# A nanobody against ribosomal protein L9

The target is L9, a protein of the 50S ribosomal subunit, from Bacteroidetes bacterium ADurb.BinA012; the sequence used may cover just one domain.

Target sequence: MTIATKVSSTGTIFGSVGNIQIAEQLSKLGFEIDRKTIVVKDAVKEVGSYKALVKLHKEVSVEVAFEVVAE

The binder is a 124-residue nanobody.

Starting sequence: QVQLQESGGGLEQAGDSLRLSCAASGLLSRLDFLGWFRQAPGKEREFVAYIAVSVDITYYTNSVKGRFTISRDNAKNTVYLQMNSLKPEDTAVYYCARLRYRPGSDPRDPPDYWGQGTQVTVSS

Backbone model:
Amino acid sequence: MTIATKVSSTGTIFGSVGNIQIAEQLSKLGFEIDRKTIVVKDAVKEVGSYKALVKLHKEVSVEVAFEVVAE
Amino acid sequence: QVQLQESGGGLEQAGDSLRLSCAASGLLSRLDFLGWFRQAPGKEREFVAYIAVSVDITYYTNSVKGRFTISRDNAKNTVYLQMNSLKPEDTAVYYCARLRYRPGSDPRDPPDYWGQGTQVTVSS
């Protein structure tokens, strides 16, 4: 899963990368997820690979890997 | 129809590692999960791990978190289970499985298709 955002010339992120963007990408695939239940594990400060916890069911939280890239 | 072919089982010592493979063929949906269940002698099959076909969603049963890693190779339609720090209680037949995700359902629900299984034996 790939999220594109605005970055500086040094690769620092100043676009939005959070639970809203993750939920939007999952919805495009057919996964209807409450964005309020999404937890991003590490602060997203630069392009790279990241993970989030996403609740698929009230007793099931899953790990979703995503890549942050420059627009 | 989906067909699932497991490989990579064997005999290992406690603390060792082993990698299982599952080659999938047939119709897969972007809402499908591929994963692993296992059945120890005299016990029911239990969920081990999933990975989604279309996105890097992974889920593990608690007893294997931190030791097992599920991954996929989309070019080969293959899913892998890397099993590290093996314990004798990991001894089981490991089955590859496919589950179709439905909104609001538990993704651990019984899968639609099973492979034939591969034996993993861990001795102390």
């Amino acid at each position: 899963m790939t999220i594109a955002t605005k970055v500086s010339s040094t690769g620092t992120i100043f676009g939005s990368v959070g639970n809203i963007q993750i939920a939007e990408q999952l919805s495009k695939l057919g996964f209807e997820i409450d964005r309020k239940t999404i937890v991003v594990k590490d602060a997203v400060k630069e392009v790279g690979s990241y993970k989030a916890l996403v609740k698929l069911h009230k007793e099931v939280s899953v790990e979703v890997a995503f890549e942050v890239v420059a627009e | 129809q989906v067909q699932l072919q497991e490989s990579g089982g064997g005999l290992e010592q406690a603390g060792d590692s082993l990698r299982l493979s599952c080659a999938a063929s047939g119709l897969l949906s972007r809402l499908d999960f591929l994963g692993w269940f296992r059945q120890a002698p005299g016990k029911e099959r239990e969920f081990v791990a999933y990975i989604a076909v279309s996105v890097d969603i992974t889920y593990y049963t608690n007893s294997v978190k931190g030791r097992f890693t599920i991954s996929r190779d989309n070019a080969k339609n293959t899913v892998y289970l890397q099993m590290n720090s093996l314990k004798p209680e990991d001894t089981a037949v490991y089955y590859c499985a496919r589950l179709r995700y439905r909104p609001g359902s538990d993704p651990r629900d019984p899968p639609d298709y099973w492979g034939q299984g591969t034996q993993v034996t861990v001795s102390s």

The target's site includes M1, helix residues L26 and L29, the G30–I33 and L56–E59 loops, and the V60–A65 strand. Numbering is sequential along each chain, not an antibody scheme. Every structure and binding outcome here is a computational prediction, not a measurement. Each mutant is built from and compared with the reference, the best design so far.

## The CDR2 strand and the target's F31

The first mutant combines I57R, T58P and Y101W. In the binder, I57 rests on target V62 and V64, T58 forms a backbone hydrogen bond with target E63, and Y101 lies against target F31. The predicted grip is far looser than before. No reliable pose emerges. Arginine brings charge to a hydrophobic patch, proline lacks the amide hydrogen used in strand pairing, and tryptophan adds bulk; any could be responsible.

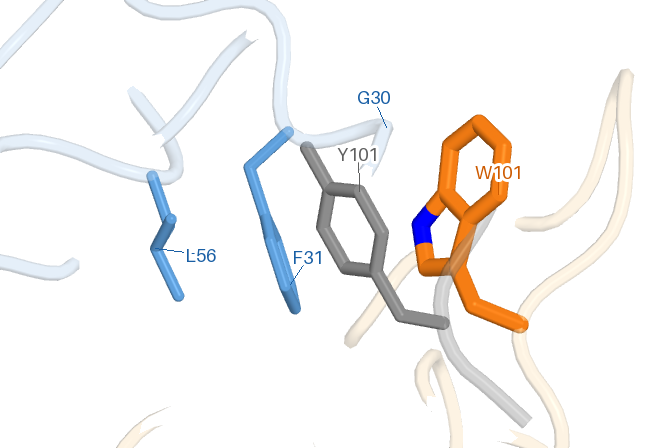
Y101W near target G30, F31 and L56, overlaid on the earlier pose, with the old side chain gray, the new one orange and target residues blue. In every panel, a dashed line is a polar contact in that particular model; the discussion ignores those that don't recur across predictions.

D56S changes a CDR2 residue that touches target A65 and pairs with its backbone. Predicted binding remains comparable, and the reference stays. Serine keeps both interactions, which suggests that the main chain matters more here than the charge.

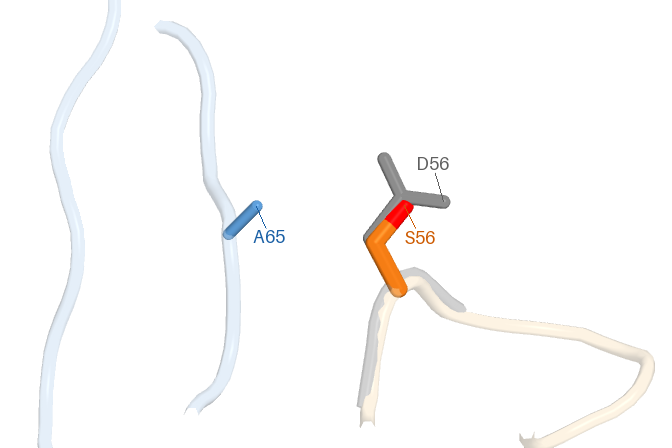
D56S beside target A65.

F33L, S54N and D106Y come together. Binder F33 contacts target F31, S54 grazes target L29 and F31, and D106 leans on target H57. Predicted binding trails the reference by a wide margin. The model cannot place this mutant with confidence, and the three swaps cannot be judged separately.

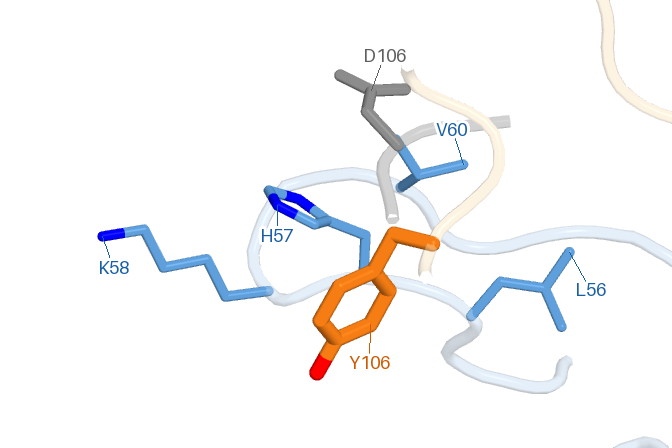
D106Y, overlaid on the earlier pose, near target L56, H57, K58 and V60.

F33Y adds a hydroxyl to the CDR1 ring that meets target F31. Computed binding goes down, and the pose becomes uncertain. The hydroxyl may crowd this hydrophobic spot or lack a hydrogen-bond partner there.

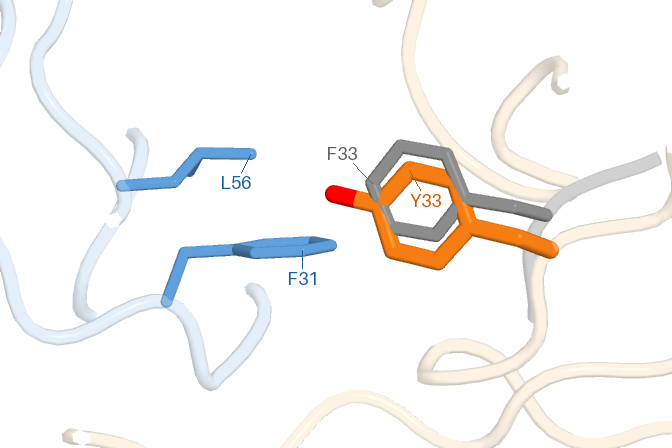
F33Y near target F31 and L56.

## CDR3 and the target's L56–V62 stretch

S54L is paired with P107M. Binder S54 only brushes target L29 and F31, while P107 sits against target L56 and V60. The mutant shows improved predicted binding and becomes the reference. L54 has no consistent target contact, and M107 keeps only L56. Nearby, binder D106 now reaches target L56, and R108 lies against target H57 and hydrogen-bonds to it. CDR3 may have resettled favorably, though neither swap can take sole credit.

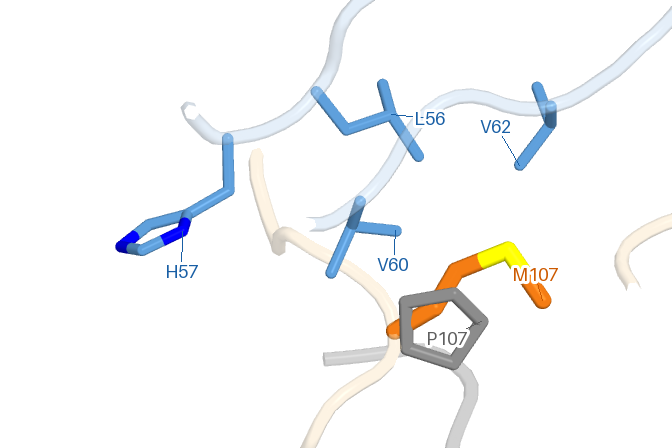
P107M among target L56, H57, V60 and V62.

S105G removes a CDR3 side chain that scarcely reaches target L56. Modelled binding is higher, so this becomes the reference. Glycine only skims target L56 and H57, but contacts shift around it: binder Y59 gains target S61, Y101 gains L56, and M107 gains V60. The recently acquired D106 and R108 contacts disappear. Glycine permits backbone angles unfavorable for other residues, so it may let the loop sit more comfortably.

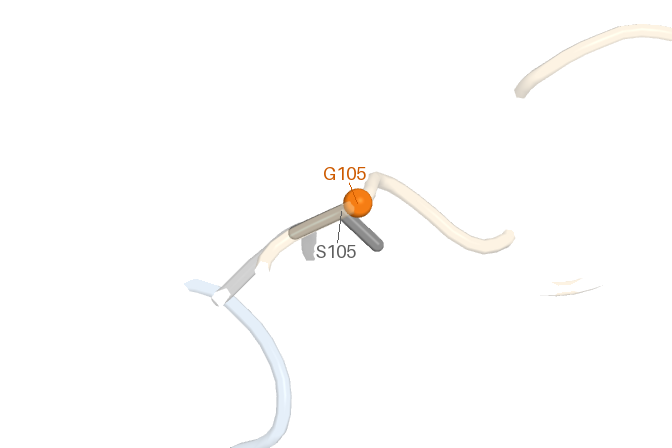
S105G, with no target residue close enough to be drawn.

Y59T replaces the CDR2 ring lying across target V60, S61 and V62. The predicted grip is much looser. Threonine hydrogen-bonds to the backbone of target S61 and still touches V62, but both it and binder R108 lose target V60. A small polar side chain probably cannot make up for the ring's broad coverage of this hydrophobic strand.

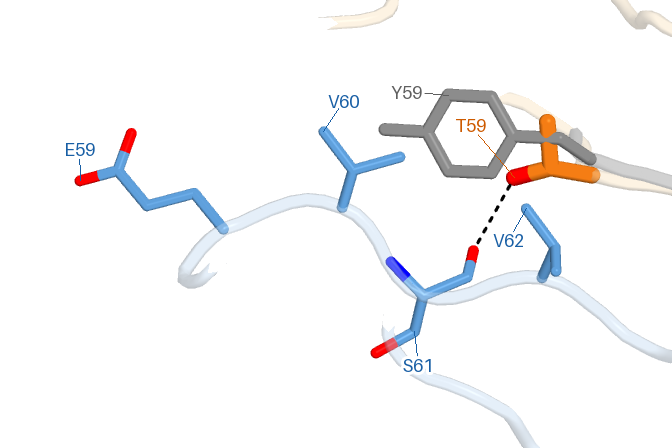
Y59T beside target E59, V60, S61 and V62.

M107P restores the original proline where methionine contacts target L56 and V60. Predicted binding deteriorates sharply, and methionine stays. Proline touches both residues and adds target H57, so the contacts do not explain the drop. Its rigidity may suit this particular version of the loop poorly.

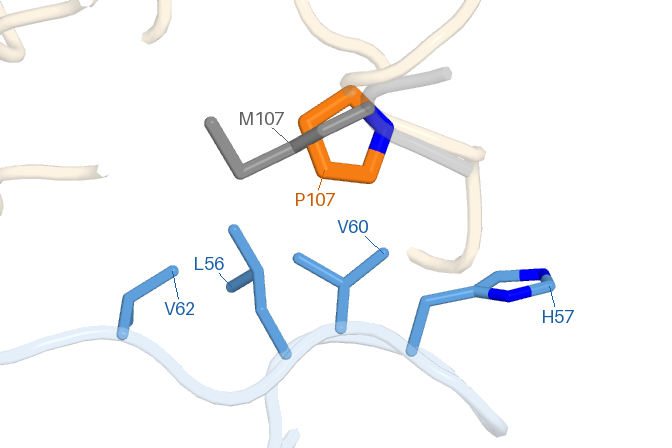
M107P among target L56, H57, V60 and V62.

## The helix end and the hydrophobic face

R30S is combined with L54S. Binder R30 rests on target L29 and hydrogen-bonds to its backbone, while L54 has no lasting target contact. Computed binding falls far behind the reference. S30 keeps the hydrogen bond but loses the packing, S54 grazes target L29 and F31, and binder Y59 loses target S61. Arginine's long aliphatic stem may help cover the helix end, but the loss of leucine could matter too.

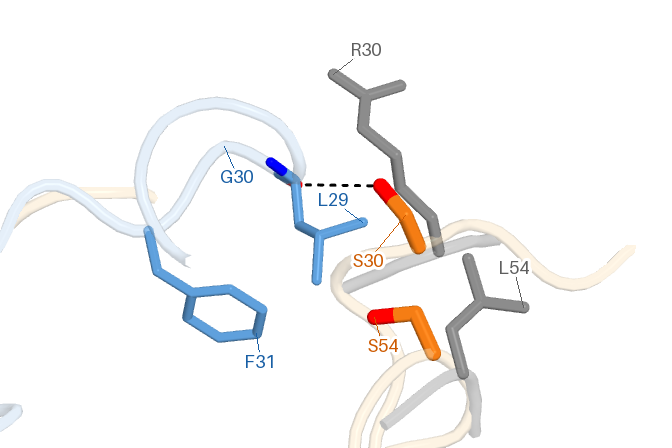
R30S and L54S near target L29, G30 and F31.

V55S and R108Y alter opposite sides of the site. Binder V55 contacts target M1 and L29; R108 lies on target E59 and V60 and forms a salt bridge with E59. Predicted binding goes down steeply, with no dependable pose. The mutant gives up both a hydrophobic side chain and a complementary charge, and either loss could account for this.

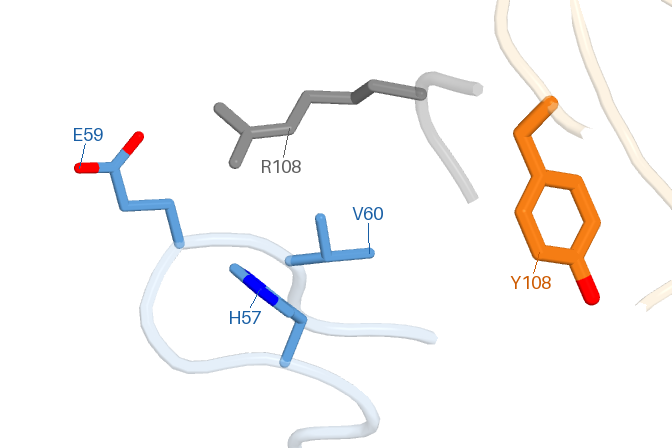
R108Y, overlaid on the earlier pose, near target H57, E59 and V60.

F33L, L99K and M107P are made together. Binder F33 touches target F31, L99 has no regular target contact, and M107 meets target L56 and V60. The mutant shows improved predicted binding and becomes the reference.

Neither L33 nor K99 contacts the target consistently, while P107 retains L56 and V60. Binder A52 and V55 gain target F31, and framework F47 gains target V60. Binder I57 loses target V62, and Y59 loses V60 and S61. The smaller residue at 33 may allow the face to repack, though no swap is isolated. Since M107P alone does badly and F33L appears in an earlier losing combination, their effects seem to depend on their surroundings.

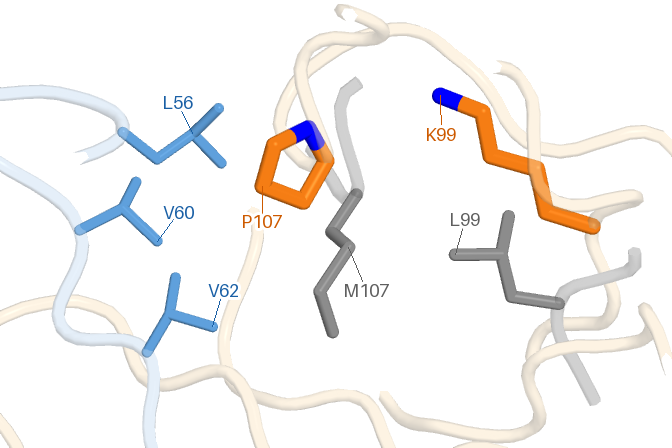
M107P and L99K, with target L56, V60 and V62.

D56Y puts a large ring at the position that touches target A65 and bonds to its backbone. Modelled binding is steady, and the reference is unchanged. Both interactions persist, and binder L54 now reaches target L29 and F31 without evident benefit. Aspartate, serine and tyrosine all serve, consistent with a mainly backbone role.

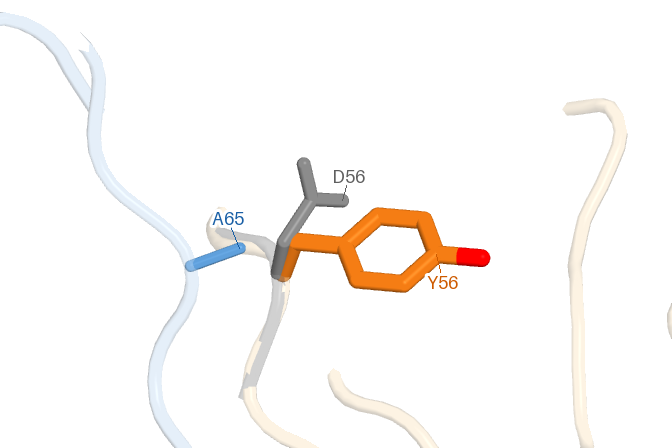
D56Y beside target A65.

L31T changes the CDR1 leucine that covers target G30 and F31. The predicted grip is far looser, and no convincing pose is found. Threonine is shorter, more polar and branched near the backbone, so it probably covers this nonpolar surface less well.

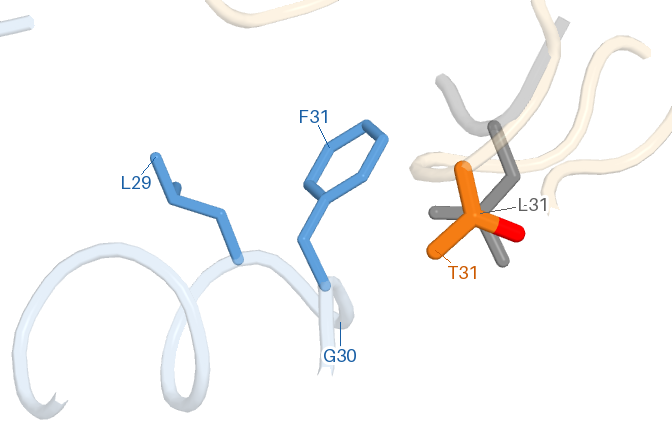
L31T near target L29, G30 and F31.

## The target's two loops and the surface between

R108G removes a CDR3 side chain that now lies against target H57 and V60, hydrogen-bonds to H57 and forms a salt bridge with target E59. Predicted binding deteriorates greatly, leaving no trustworthy pose. Glycine can supply neither the charge nor the reach, and may also loosen the loop. This single swap supports an important role for the arginine.

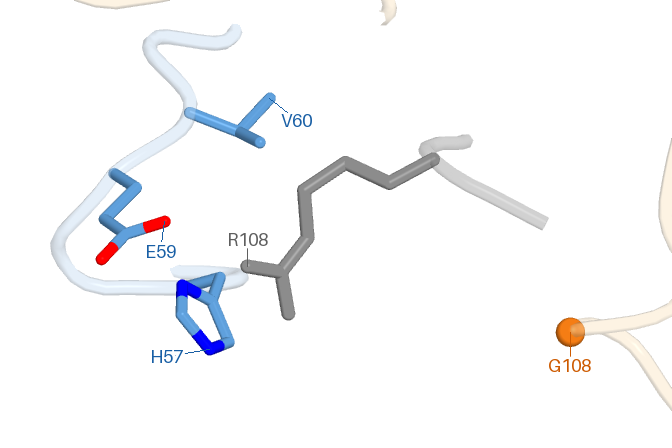
R108G, overlaid on the earlier pose, near target H57, E59 and V60.

V55M and I57L keep both CDR2 positions hydrophobic. Binder V55 contacts target M1, L29 and F31, and I57 contacts target L26, F31 and V64. Computed binding trails the reference badly. M55 trades target M1 for L26, and L57 trades L26 for V62. Binder L54 gains target L29, but D56 no longer packs against target A65, nor R108 against H57. Shape probably matters here: valine and isoleucine are β-branched and favor strand geometry, although either swap alone might cause the loss.

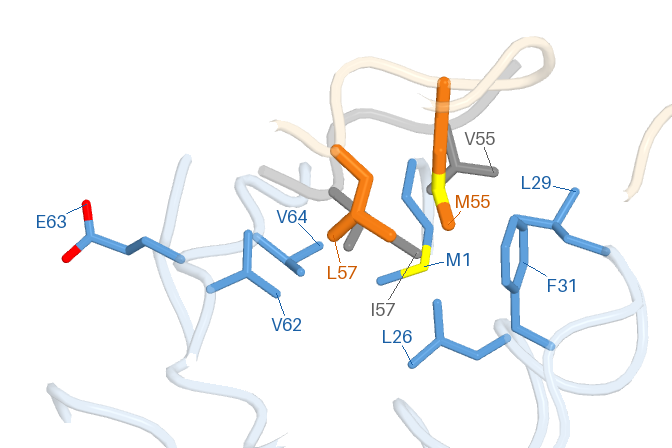
V55M and I57L among target M1, L26, L29, F31, V62, E63 and V64.

L31A, Y59Q and P107V are combined. Binder L31 covers target G30 and F31, Y59 meets target L56 and V62, and P107 touches target L56 and V60. Predicted binding goes down heavily, and the placement is unresolved. Losing hydrophobic surface at 31 and 59 fits the earlier threonine results, but the share of each swap is unknown.

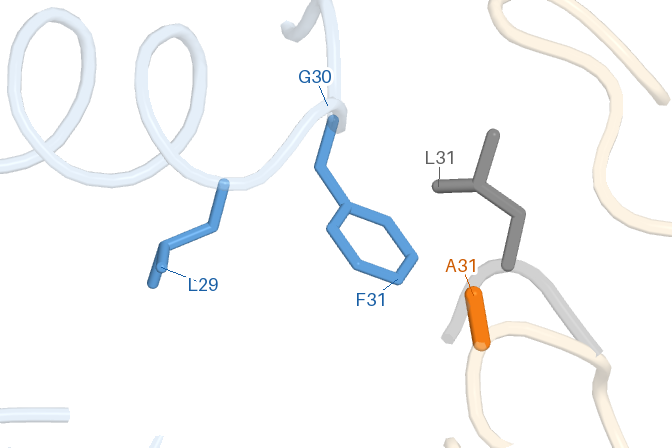
L31A, overlaid on the earlier pose, near target L29, G30 and F31.

G105S returns serine to a CDR3 position where glycine only brushes target L56. The mutant shows greatly reduced predicted binding and has no confident placement. Glycine thus outperforms serine in two different backgrounds. With so little direct contact, loop conformation is the likely reason.

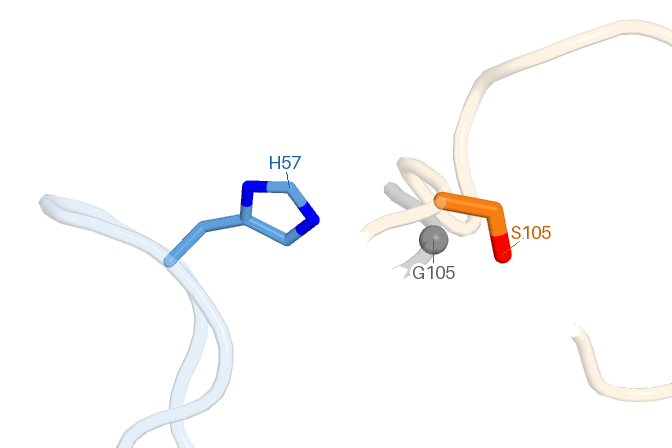
G105S near target H57.

## What the target wants

The best design overall is the reference established by F33L, L99K and M107P. It differs from the start by F33L, S54L, L99K and S105G, with proline back at 107. Its predicted binding is far better than the start's, and its interface is modelled with confidence.

Final sequence: QVQLQESGGGLEQAGDSLRLSCAASGLLSRLDLLGWFRQAPGKEREFVAYIAVLVDITYYTNSVKGRFTISRDNAKNTVYLQMNSLKPEDTAVYYCARKRYRPGGDPRDPPDYWGQGTQVTVSS

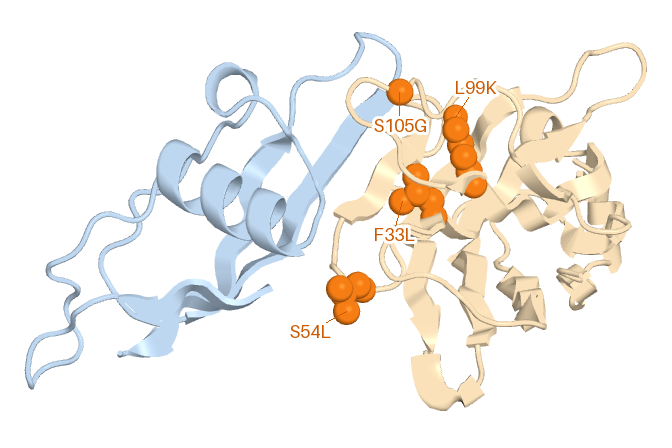
The final complex, with the target pale blue, the binder pale orange and side chains that differ from the start as orange spheres.

The predictions favor well-fitted hydrophobic cover around target F31, supplied by binder L31, A52, V55, I57 and Y101. They favor leucine at 31 and, as a pair, β-branched residues at 55 and 57. On the neighboring surface formed by target L56, V60 and V62, they favor the ring of binder Y59, accompanied by F47 and P107. Whether proline or methionine suits 107 depends on the surrounding sequence.

The modelled interface also has a backbone seam: binder D56, T58, Y60 and N62 pair with target A65, E63, S61 and E59, respectively. Position 56 accepts varied side chains, while proline at 58 is suspect, though never tested alone. In CDR3, the predictions favor arginine at 108, facing target H57 and E59, and glycine at 105. None of the four retained swaps makes a substantial, consistent target contact, so they probably help by positioning other residues.

The changes to avoid, on these predictions, are small polar residues at 31 or 59, tyrosine at 33, serine at 105, removal of the arginine at 108, and reshaping 55 and 57 together, even with other hydrophobic residues.